# Edits to a minibinder against a FeoC domain-containing protein

The target was a bacterial transcriptional regulator, an HTH-type FeoC domain-containing protein.

Target sequence: MRPARTPLILFELRDFLKGHDTVSLKQICDHFESSEEAMEDMLQIWIRKGHLRALDSNIPCGGCTDKSCSRPKFFRWGK

Starting minibinder sequence: SIDKYLEELKRIYREAKSMSELLRKIKRVVKKIESKKEQEELAYRFTEYLLDNGLSNKDAMKIMDAFVDVIN

The two are predicted to dock like this:
Amino acid sequence: MRPARTPLILFELRDFLKGHDTVSLKQICDHFESSEEAMEDMLQIWIRKGHLRALDSNIPCGGCTDKSCSRPKFFRWGK
Amino acid sequence: SIDKYLEELKRIYREAKSMSELLRKIKRVVKKIESKKEQEELAYRFTEYLLDNGLSNKDAMKIMDAFVDVIN
Repeated sequence: MRPARTPLILFELRDFLKGHDTVSLKQICDHFESSEEAMEDMLQIWIRKGHLRALDSNIPCGGCTDKSCSRPKFFRWGK
Repeated sequence: SIDKYLEELKRIYREAKSMSELLRKIKRVVKKIESKKEQEELAYRFTEYLLDNGLSNKDAMKIMDAFVDVIN
């Protein structure tokens, strides 16, 4: 079956985030079976609306040898 | 039911000359609906319709952003 179309899950994403204290981008992408790029676009919508906070991650990427290594990103639904 | 609003949005999509016009008119239609659950259902069904008809994910995100402006 085709993966879920990214814009169609925006409200399900909201409900998922409201049900958790703090979630990582990886957890979100794994749950919705979606790419990080598409998911970040949707997360930015909720951030611009003032409903979602992107948390600073100071976890160094010192053990990663991949050039595509990205810092873990964490989010908290918050008002 | 939201069926008449969906058909109105489909006509707006066909007639709009720009994305700005489309987004503005979408917001006006959504504001007529009193129930947030119905507003969300309309957003889902219209965006799905557009994707089924070849709209890119990036443009569909702009459409959904307009719905969110009204709903949330």

All structures and binding effects described here were predicted by computation rather than measured.

## p.Tyr44Lys/p.Glu48Ser

The variant p.Tyr44Lys/p.Glu48Ser was predicted to be beneficial relative to the starting design. Both original residues, on binder helix 3, lay against target Leu8. Ser48 kept that contact, whereas Lys44 instead met target Phe11 and formed a salt bridge with target Glu12. Better charge complementarity may have helped, although neither edit was tested alone. Both were carried forward.

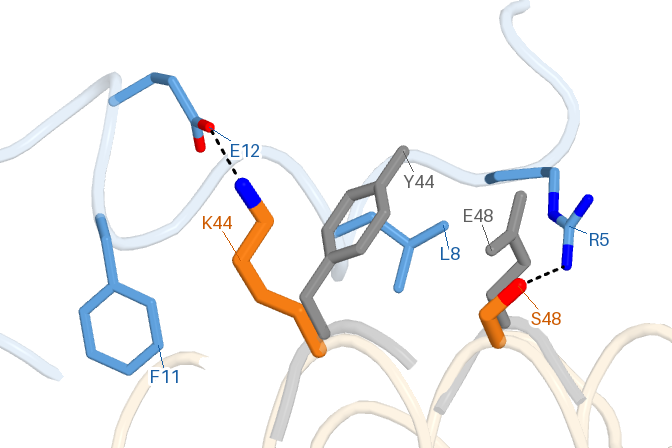
Close-up of p.Tyr44Lys/p.Glu48Ser, with old side chains gray, new ones orange, and target Arg5, Leu8, Phe11 and Glu12 blue. Each close-up shows one of several predicted models, with close polar atoms joined by dashes; a bond that most other predictions lack is treated as absent in the text.

## p.Ala43Phe/p.Asp69Leu

Against the best design so far, p.Ala43Phe/p.Asp69Leu was predicted to be strongly deleterious. Binder Ala43 had touched target Phe11, and Asp69, on binder helix 4, had paired with target Lys49. The variant could not be placed reliably on the target, so crowding by phenylalanine and loss of the charge pair remained only possible explanations.

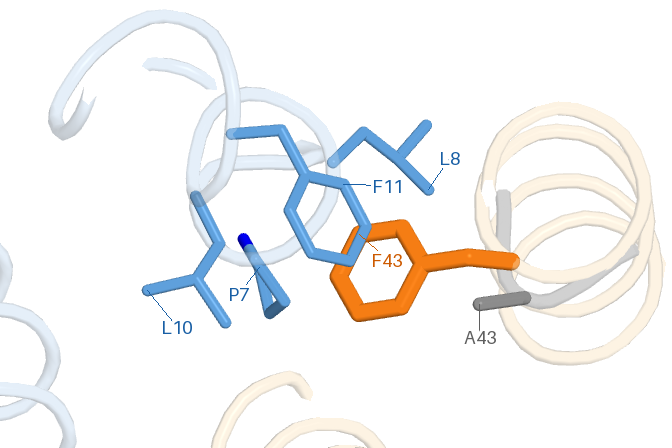
The p.Ala43Phe edit, overlaid on the earlier design's pose, with target Pro7, Leu8, Leu10 and Phe11.

## p.Met64Lys/p.Val68Met

A strongly deleterious effect was predicted for p.Met64Lys/p.Val68Met. On binder helix 4, Met64 had covered target Leu10 and Phe11, while Val68 had nestled among target Phe11, Ile45, Trp46 and Lys49. No dependable complex emerged. Burying a charge or fitting a longer side chain on this largely hydrophobic surface could each have been costly.

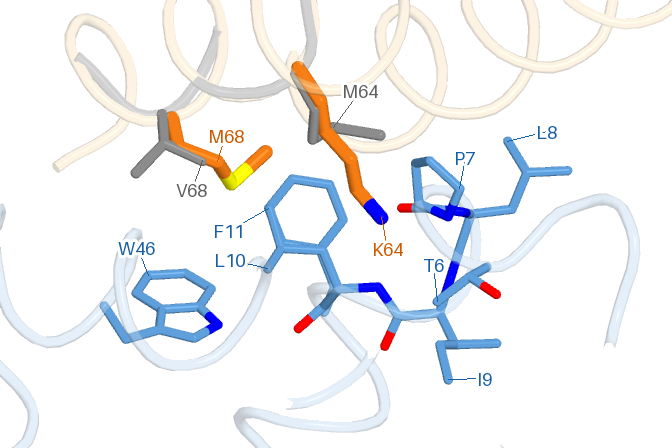
The p.Met64Lys/p.Val68Met edits, overlaid on the earlier design's pose, with target Pro7, Leu10, Phe11 and Trp46.

## p.Lys4Pro

The edit p.Lys4Pro was predicted to be neutral and was not retained. Neither residue at this site on binder helix 1 made lasting contact with the target. Proline usually disrupts helices, but may have been tolerated so near the start of the chain.

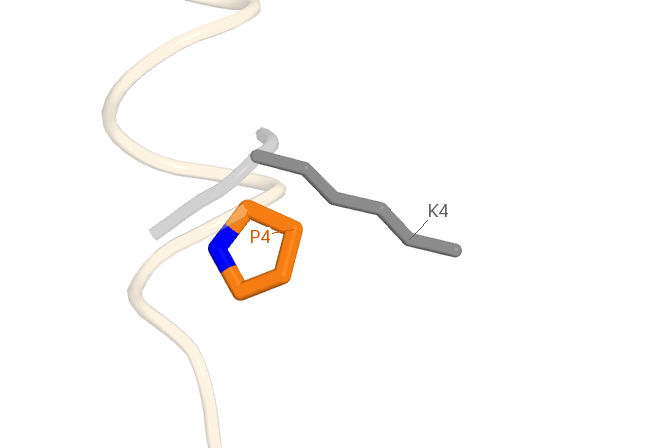
The p.Lys4Pro edit, with no target residue near enough to be drawn.

## p.Thr47Ser/p.Val68Tyr

Together, p.Thr47Ser/p.Val68Tyr were predicted to be strongly deleterious. Binder Thr47 had rested on target Leu8, and binder Val68 on the patch around target Phe11 and Trp46. The variant's binding geometry was uncertain. Tyrosine may have been too large for valine's place, although the methyl group lost from binder position 47 could also have mattered.

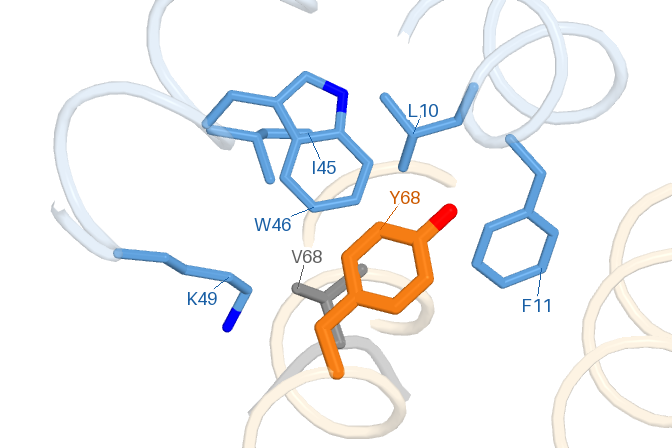
The p.Val68Tyr edit with target Leu10, Phe11, Ile45, Trp46 and Lys49.

## p.Glu40Leu

On its own, p.Glu40Leu was predicted to be deleterious. Glu40, on binder helix 3, had lain against target Phe11 and formed a salt bridge with target Arg14. Leucine preserved only the packing, and binder Lys44 also lost touch with target Phe11. Added hydrophobicity apparently did not make up for the missing charge pair.

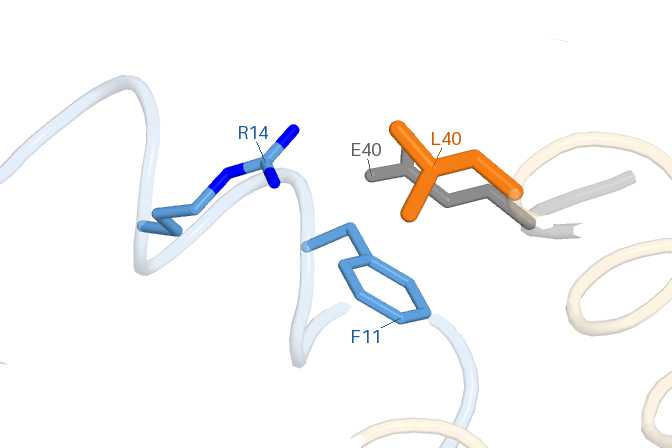
The p.Glu40Leu edit beside target Phe11 and Arg14.

## p.Leu51His/p.Met61Glu

The prediction for p.Leu51His/p.Met61Glu was strongly deleterious. Binder Leu51 had contacted target Leu8, and binder Met61 had spanned target Pro7, Asp41, Met42 and Ile45. No trustworthy arrangement was obtained for the variant. Both edits made hydrophobic side chains polar, and the glutamate may also have been repelled by target Asp41.

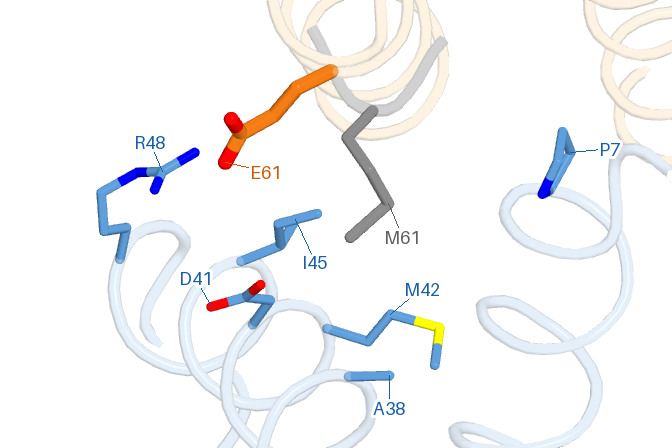
The p.Met61Glu edit with target Pro7, Asp41, Met42 and Ile45.

## p.Ala43Gln/p.Ala60Ile

The variant p.Ala43Gln/p.Ala60Ile was predicted to be deleterious. Like the alanines before them, binder Gln43 met target Phe11 and binder Ile60 met target Pro7. Elsewhere, binder Thr47 gained contact with target Pro7, but binder Lys44 and Met64 lost target Phe11, and binder Ser48 lost target Leu8. One or both larger side chains may have shifted how the helices sat.

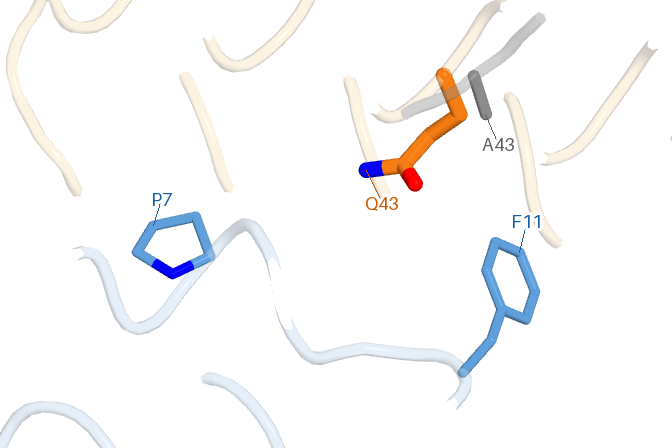
The p.Ala43Gln edit near target Pro7 and Phe11.

## p.Leu51Ile

A neutral effect was predicted for p.Leu51Ile. On binder helix 3, isoleucine kept leucine's contact with target Leu8 and also reached target Arg5. Binder Asn57 newly touched target Ala4, and binder Asp69 paired with target Arg48. These additions brought no evident advantage, and the edit was not kept.

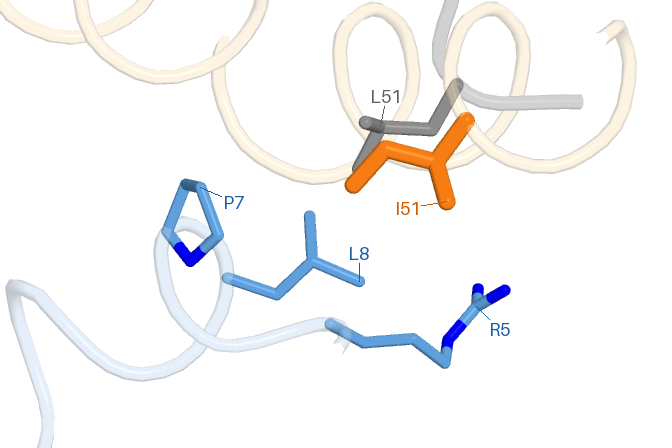
The p.Leu51Ile edit with target Arg5, Pro7 and Leu8.

## p.Ser48Trp/p.Asp52Gln

The pair p.Ser48Trp/p.Asp52Gln was predicted to be neutral and was not adopted. Binder Trp48 lay against target Leu8 as serine had, suggesting room for a large side chain. Neither aspartate nor glutamine at binder position 52 engaged the target consistently in this comparison.

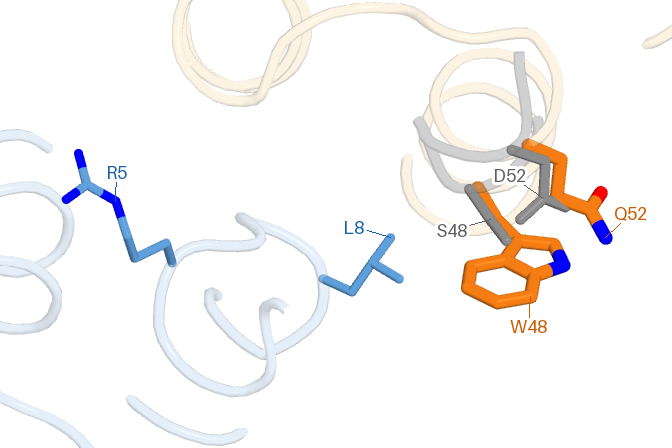
The p.Ser48Trp/p.Asp52Gln edits with target Arg5 and Leu8.

## p.Ala60Leu

For p.Ala60Leu, the predicted effect was deleterious. Leucine on binder helix 4 still touched target Pro7, but binder Met61 lost that contact and binder Thr47 parted from target Leu8. Consistent with the earlier isoleucine variant, extra bulk here seemed to hold neighboring binder residues away from the target.

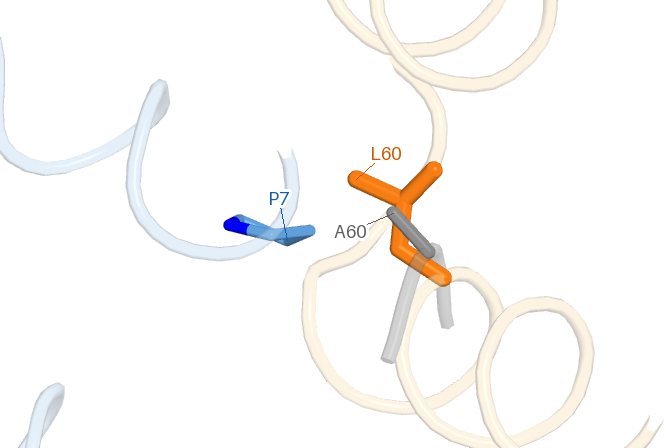
The p.Ala60Leu edit beside target Pro7.

## p.Lys44Arg/p.Ser48Gln

Compared with the best design so far, p.Lys44Arg/p.Ser48Gln was predicted to be neutral. Binder Arg44 only grazed target Leu8 and Phe11 and lacked lysine's salt bridge to target Glu12, while binder Gln48 stayed on target Leu8. The bridge therefore appeared dispensable, unless glutamine compensated for it. Neither edit was retained.

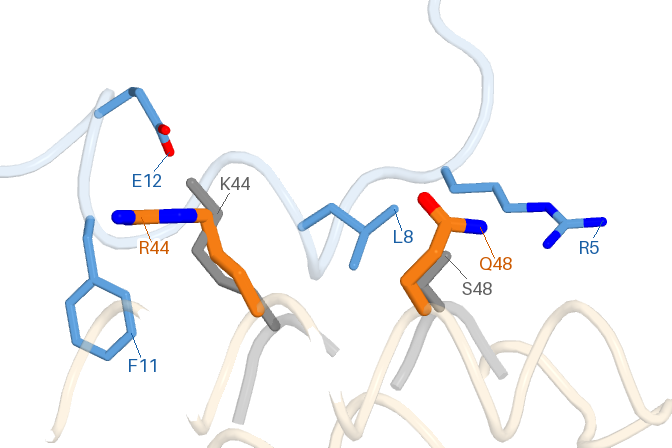
The p.Lys44Arg/p.Ser48Gln edits with target Arg5, Leu8, Phe11 and Glu12.

## p.Met61Arg

The edit p.Met61Arg was predicted to be neutral and was not carried forward. Binder Arg61 kept methionine's contacts with target Pro7, Asp41 and Met42, gave up target Ile45, and formed a salt bridge with target Asp41. Binder Asp69 also paired with target Arg48. Favorable charge interactions may have offset the lost packing.

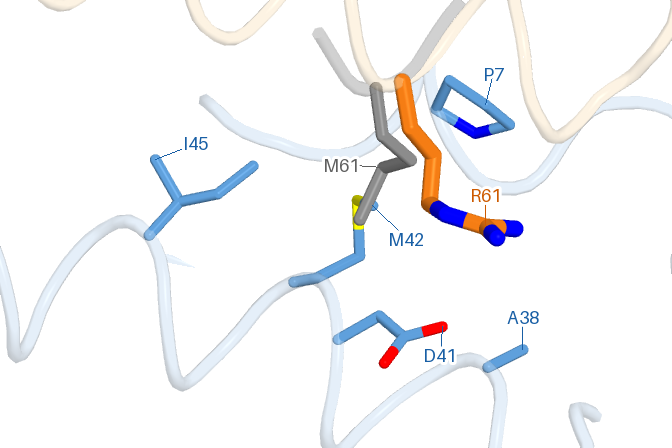
The p.Met61Arg edit with target Pro7, Ala38, Asp41, Met42 and Ile45.

## p.Lys44Arg/p.Ser48Tyr

The prediction for p.Lys44Arg/p.Ser48Tyr was neutral, leaving the best design so far unchanged. Binder Arg44 again lacked the bridge to target Glu12 and merely brushed target Leu8 and Phe11. Tyrosine replaced serine against target Leu8, further suggesting that binder position 48 was permissive.

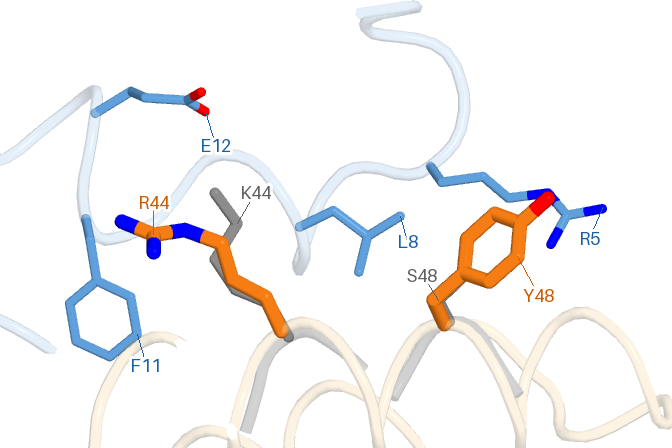
The p.Lys44Arg/p.Ser48Tyr edits with target Arg5, Leu8, Phe11 and Glu12.

## p.Val68Ala

The edit p.Val68Ala was predicted to be beneficial and joined the best design so far. Binder Ala68 still met target Phe11, Trp46 and Lys49, though no longer Ile45. Binder Asn57 reached target Pro7, binder Asp65 gained a backbone hydrogen bond with target Lys49, and binder Asn72 hydrogen-bonded to target Arg14, while binder Lys44 lost target Phe11. The smaller side chain may have let binder helix 4 settle closer, an interpretation consistent with the deleterious variants carrying methionine or tyrosine here.

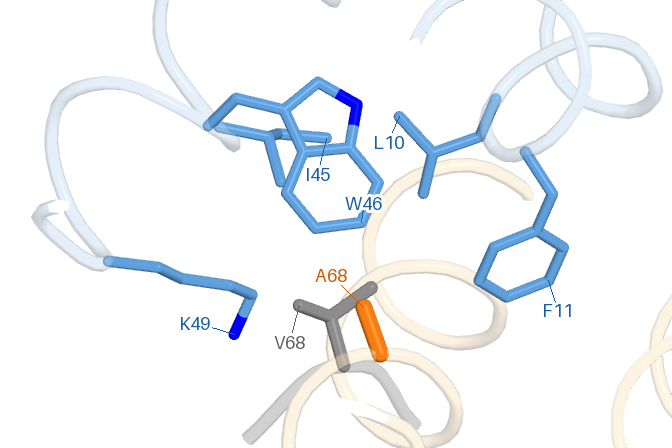
The p.Val68Ala edit with target Leu10, Phe11, Ile45, Trp46 and Lys49.

## p.Ile71Val

For p.Ile71Val, a neutral effect was predicted. Both side chains, at the end of binder helix 4, contacted target Phe11, so isoleucine's extra carbon seemed to contribute little. Isoleucine stayed in place.

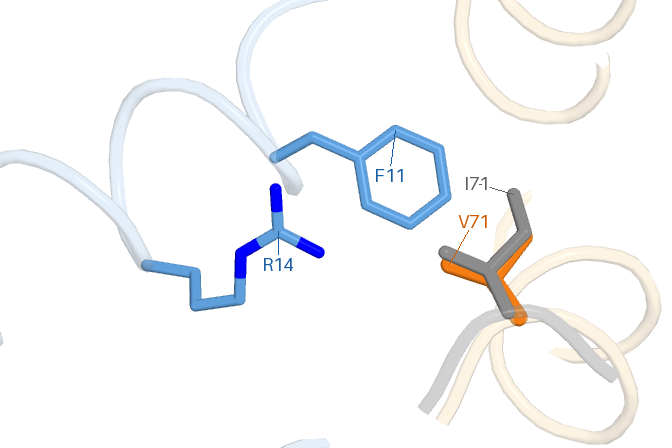
The p.Ile71Val edit near target Phe11 and Arg14.

## p.Asn57Arg

The edit p.Asn57Arg was predicted to be strongly beneficial and was carried forward. Asn57, on binder helix 4, had touched only target Pro7. Arginine lay along target Ala4 and Pro7, hydrogen-bonded to target Thr6 and to the backbone of target Pro3 and Ala38, and formed a salt bridge with target Asp41. Its long reach and positively charged guanidinium group, a versatile hydrogen-bond donor, probably enabled this network. The gain came despite binder Ala43 losing target Phe11 and binder Asp65 losing target Ile45.

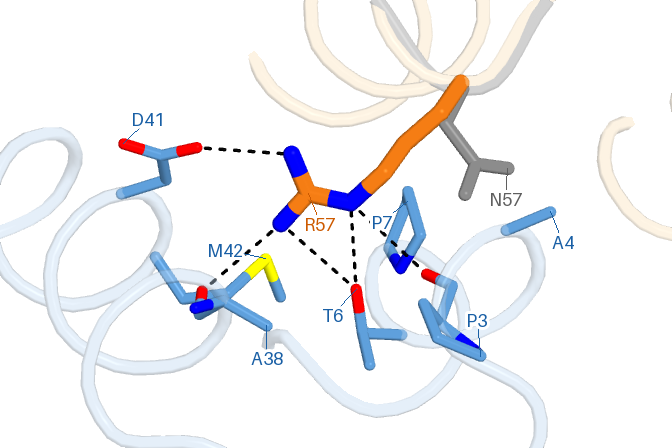
The p.Asn57Arg edit with target Pro3, Ala4, Thr6, Pro7, Ala38 and Asp41.

## p.Glu40Asn/p.Arg57His

In combination, p.Glu40Asn/p.Arg57His were predicted to be strongly deleterious. Binder Asn40 removed a like charge near target Asp15, but only skimmed target Phe11 and Arg14, without the salt bridge. Binder His57 still met target Ala4 and Pro7 and hydrogen-bonded to the Ala4 backbone, yet lacked arginine's polar network. Binder Asn72 also lost target Arg14 and Trp46. Given the earlier single edits at these positions, both changes plausibly contributed.

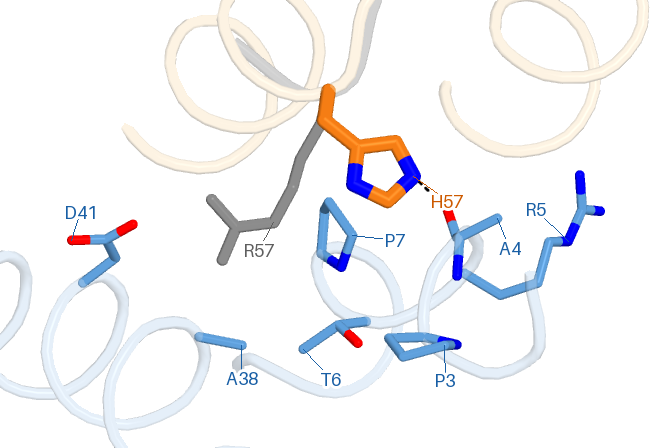
The p.Arg57His edit with target Pro3, Ala4, Thr6, Pro7, Ala38 and Asp41.

## p.Tyr44Lys/p.Glu48Ser/p.Asn57Arg/p.Val68Ala

The overall best design carried p.Tyr44Lys/p.Glu48Ser/p.Asn57Arg/p.Val68Ala. This combination was predicted to be strongly beneficial relative to the start, and its interface was modelled with confidence.

Final sequence: SIDKYLEELKRIYREAKSMSELLRKIKRVVKKIESKKEQEELAKRFTSYLLDNGLSRKDAMKIMDAFADVIN

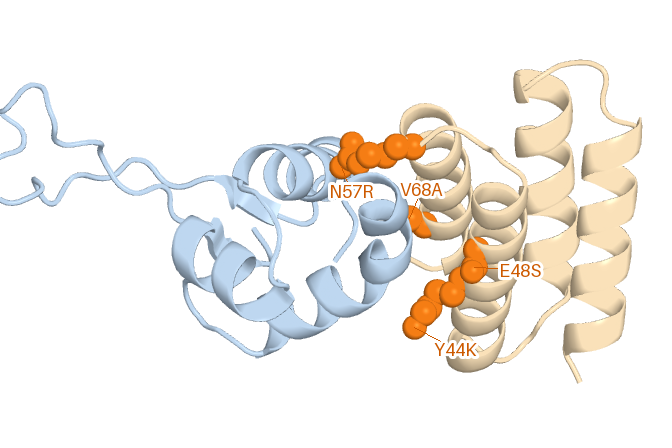
The whole final complex, with the target pale blue, the binder pale orange, and side chains differing from the start as orange spheres.

The predictions favored a binder whose helices 3 and 4 covered the hydrophobic surface around target Pro7, Leu8, Phe11 and Trp46, using binder Thr47, Leu51, Met61, Met64 and Ile71, with small alanines at 60 and 68. Around that core, the clearest preferences were for binder Arg57, reaching target Asp41 and nearby backbone, and binder Glu40, pairing with target Arg14. Further salt bridges joined binder Lys44 to target Glu12, binder Asp52 to target Arg5, and binder Asp65 and Asp69 to the basic patch at target Arg48 and Lys49, though none was tested in isolation.

Binder position 48 accepted varied side chains, while 51 tolerated isoleucine, 61 arginine and 71 valine. The predictions disfavored added bulk at binder position 60, loss of the acid at 40, and the shorter asparagine at 57. On the less direct evidence of paired edits, they also argued against histidine at 57, larger residues at 43 and 68, lysine at 64, and an acid at 61 facing target Asp41.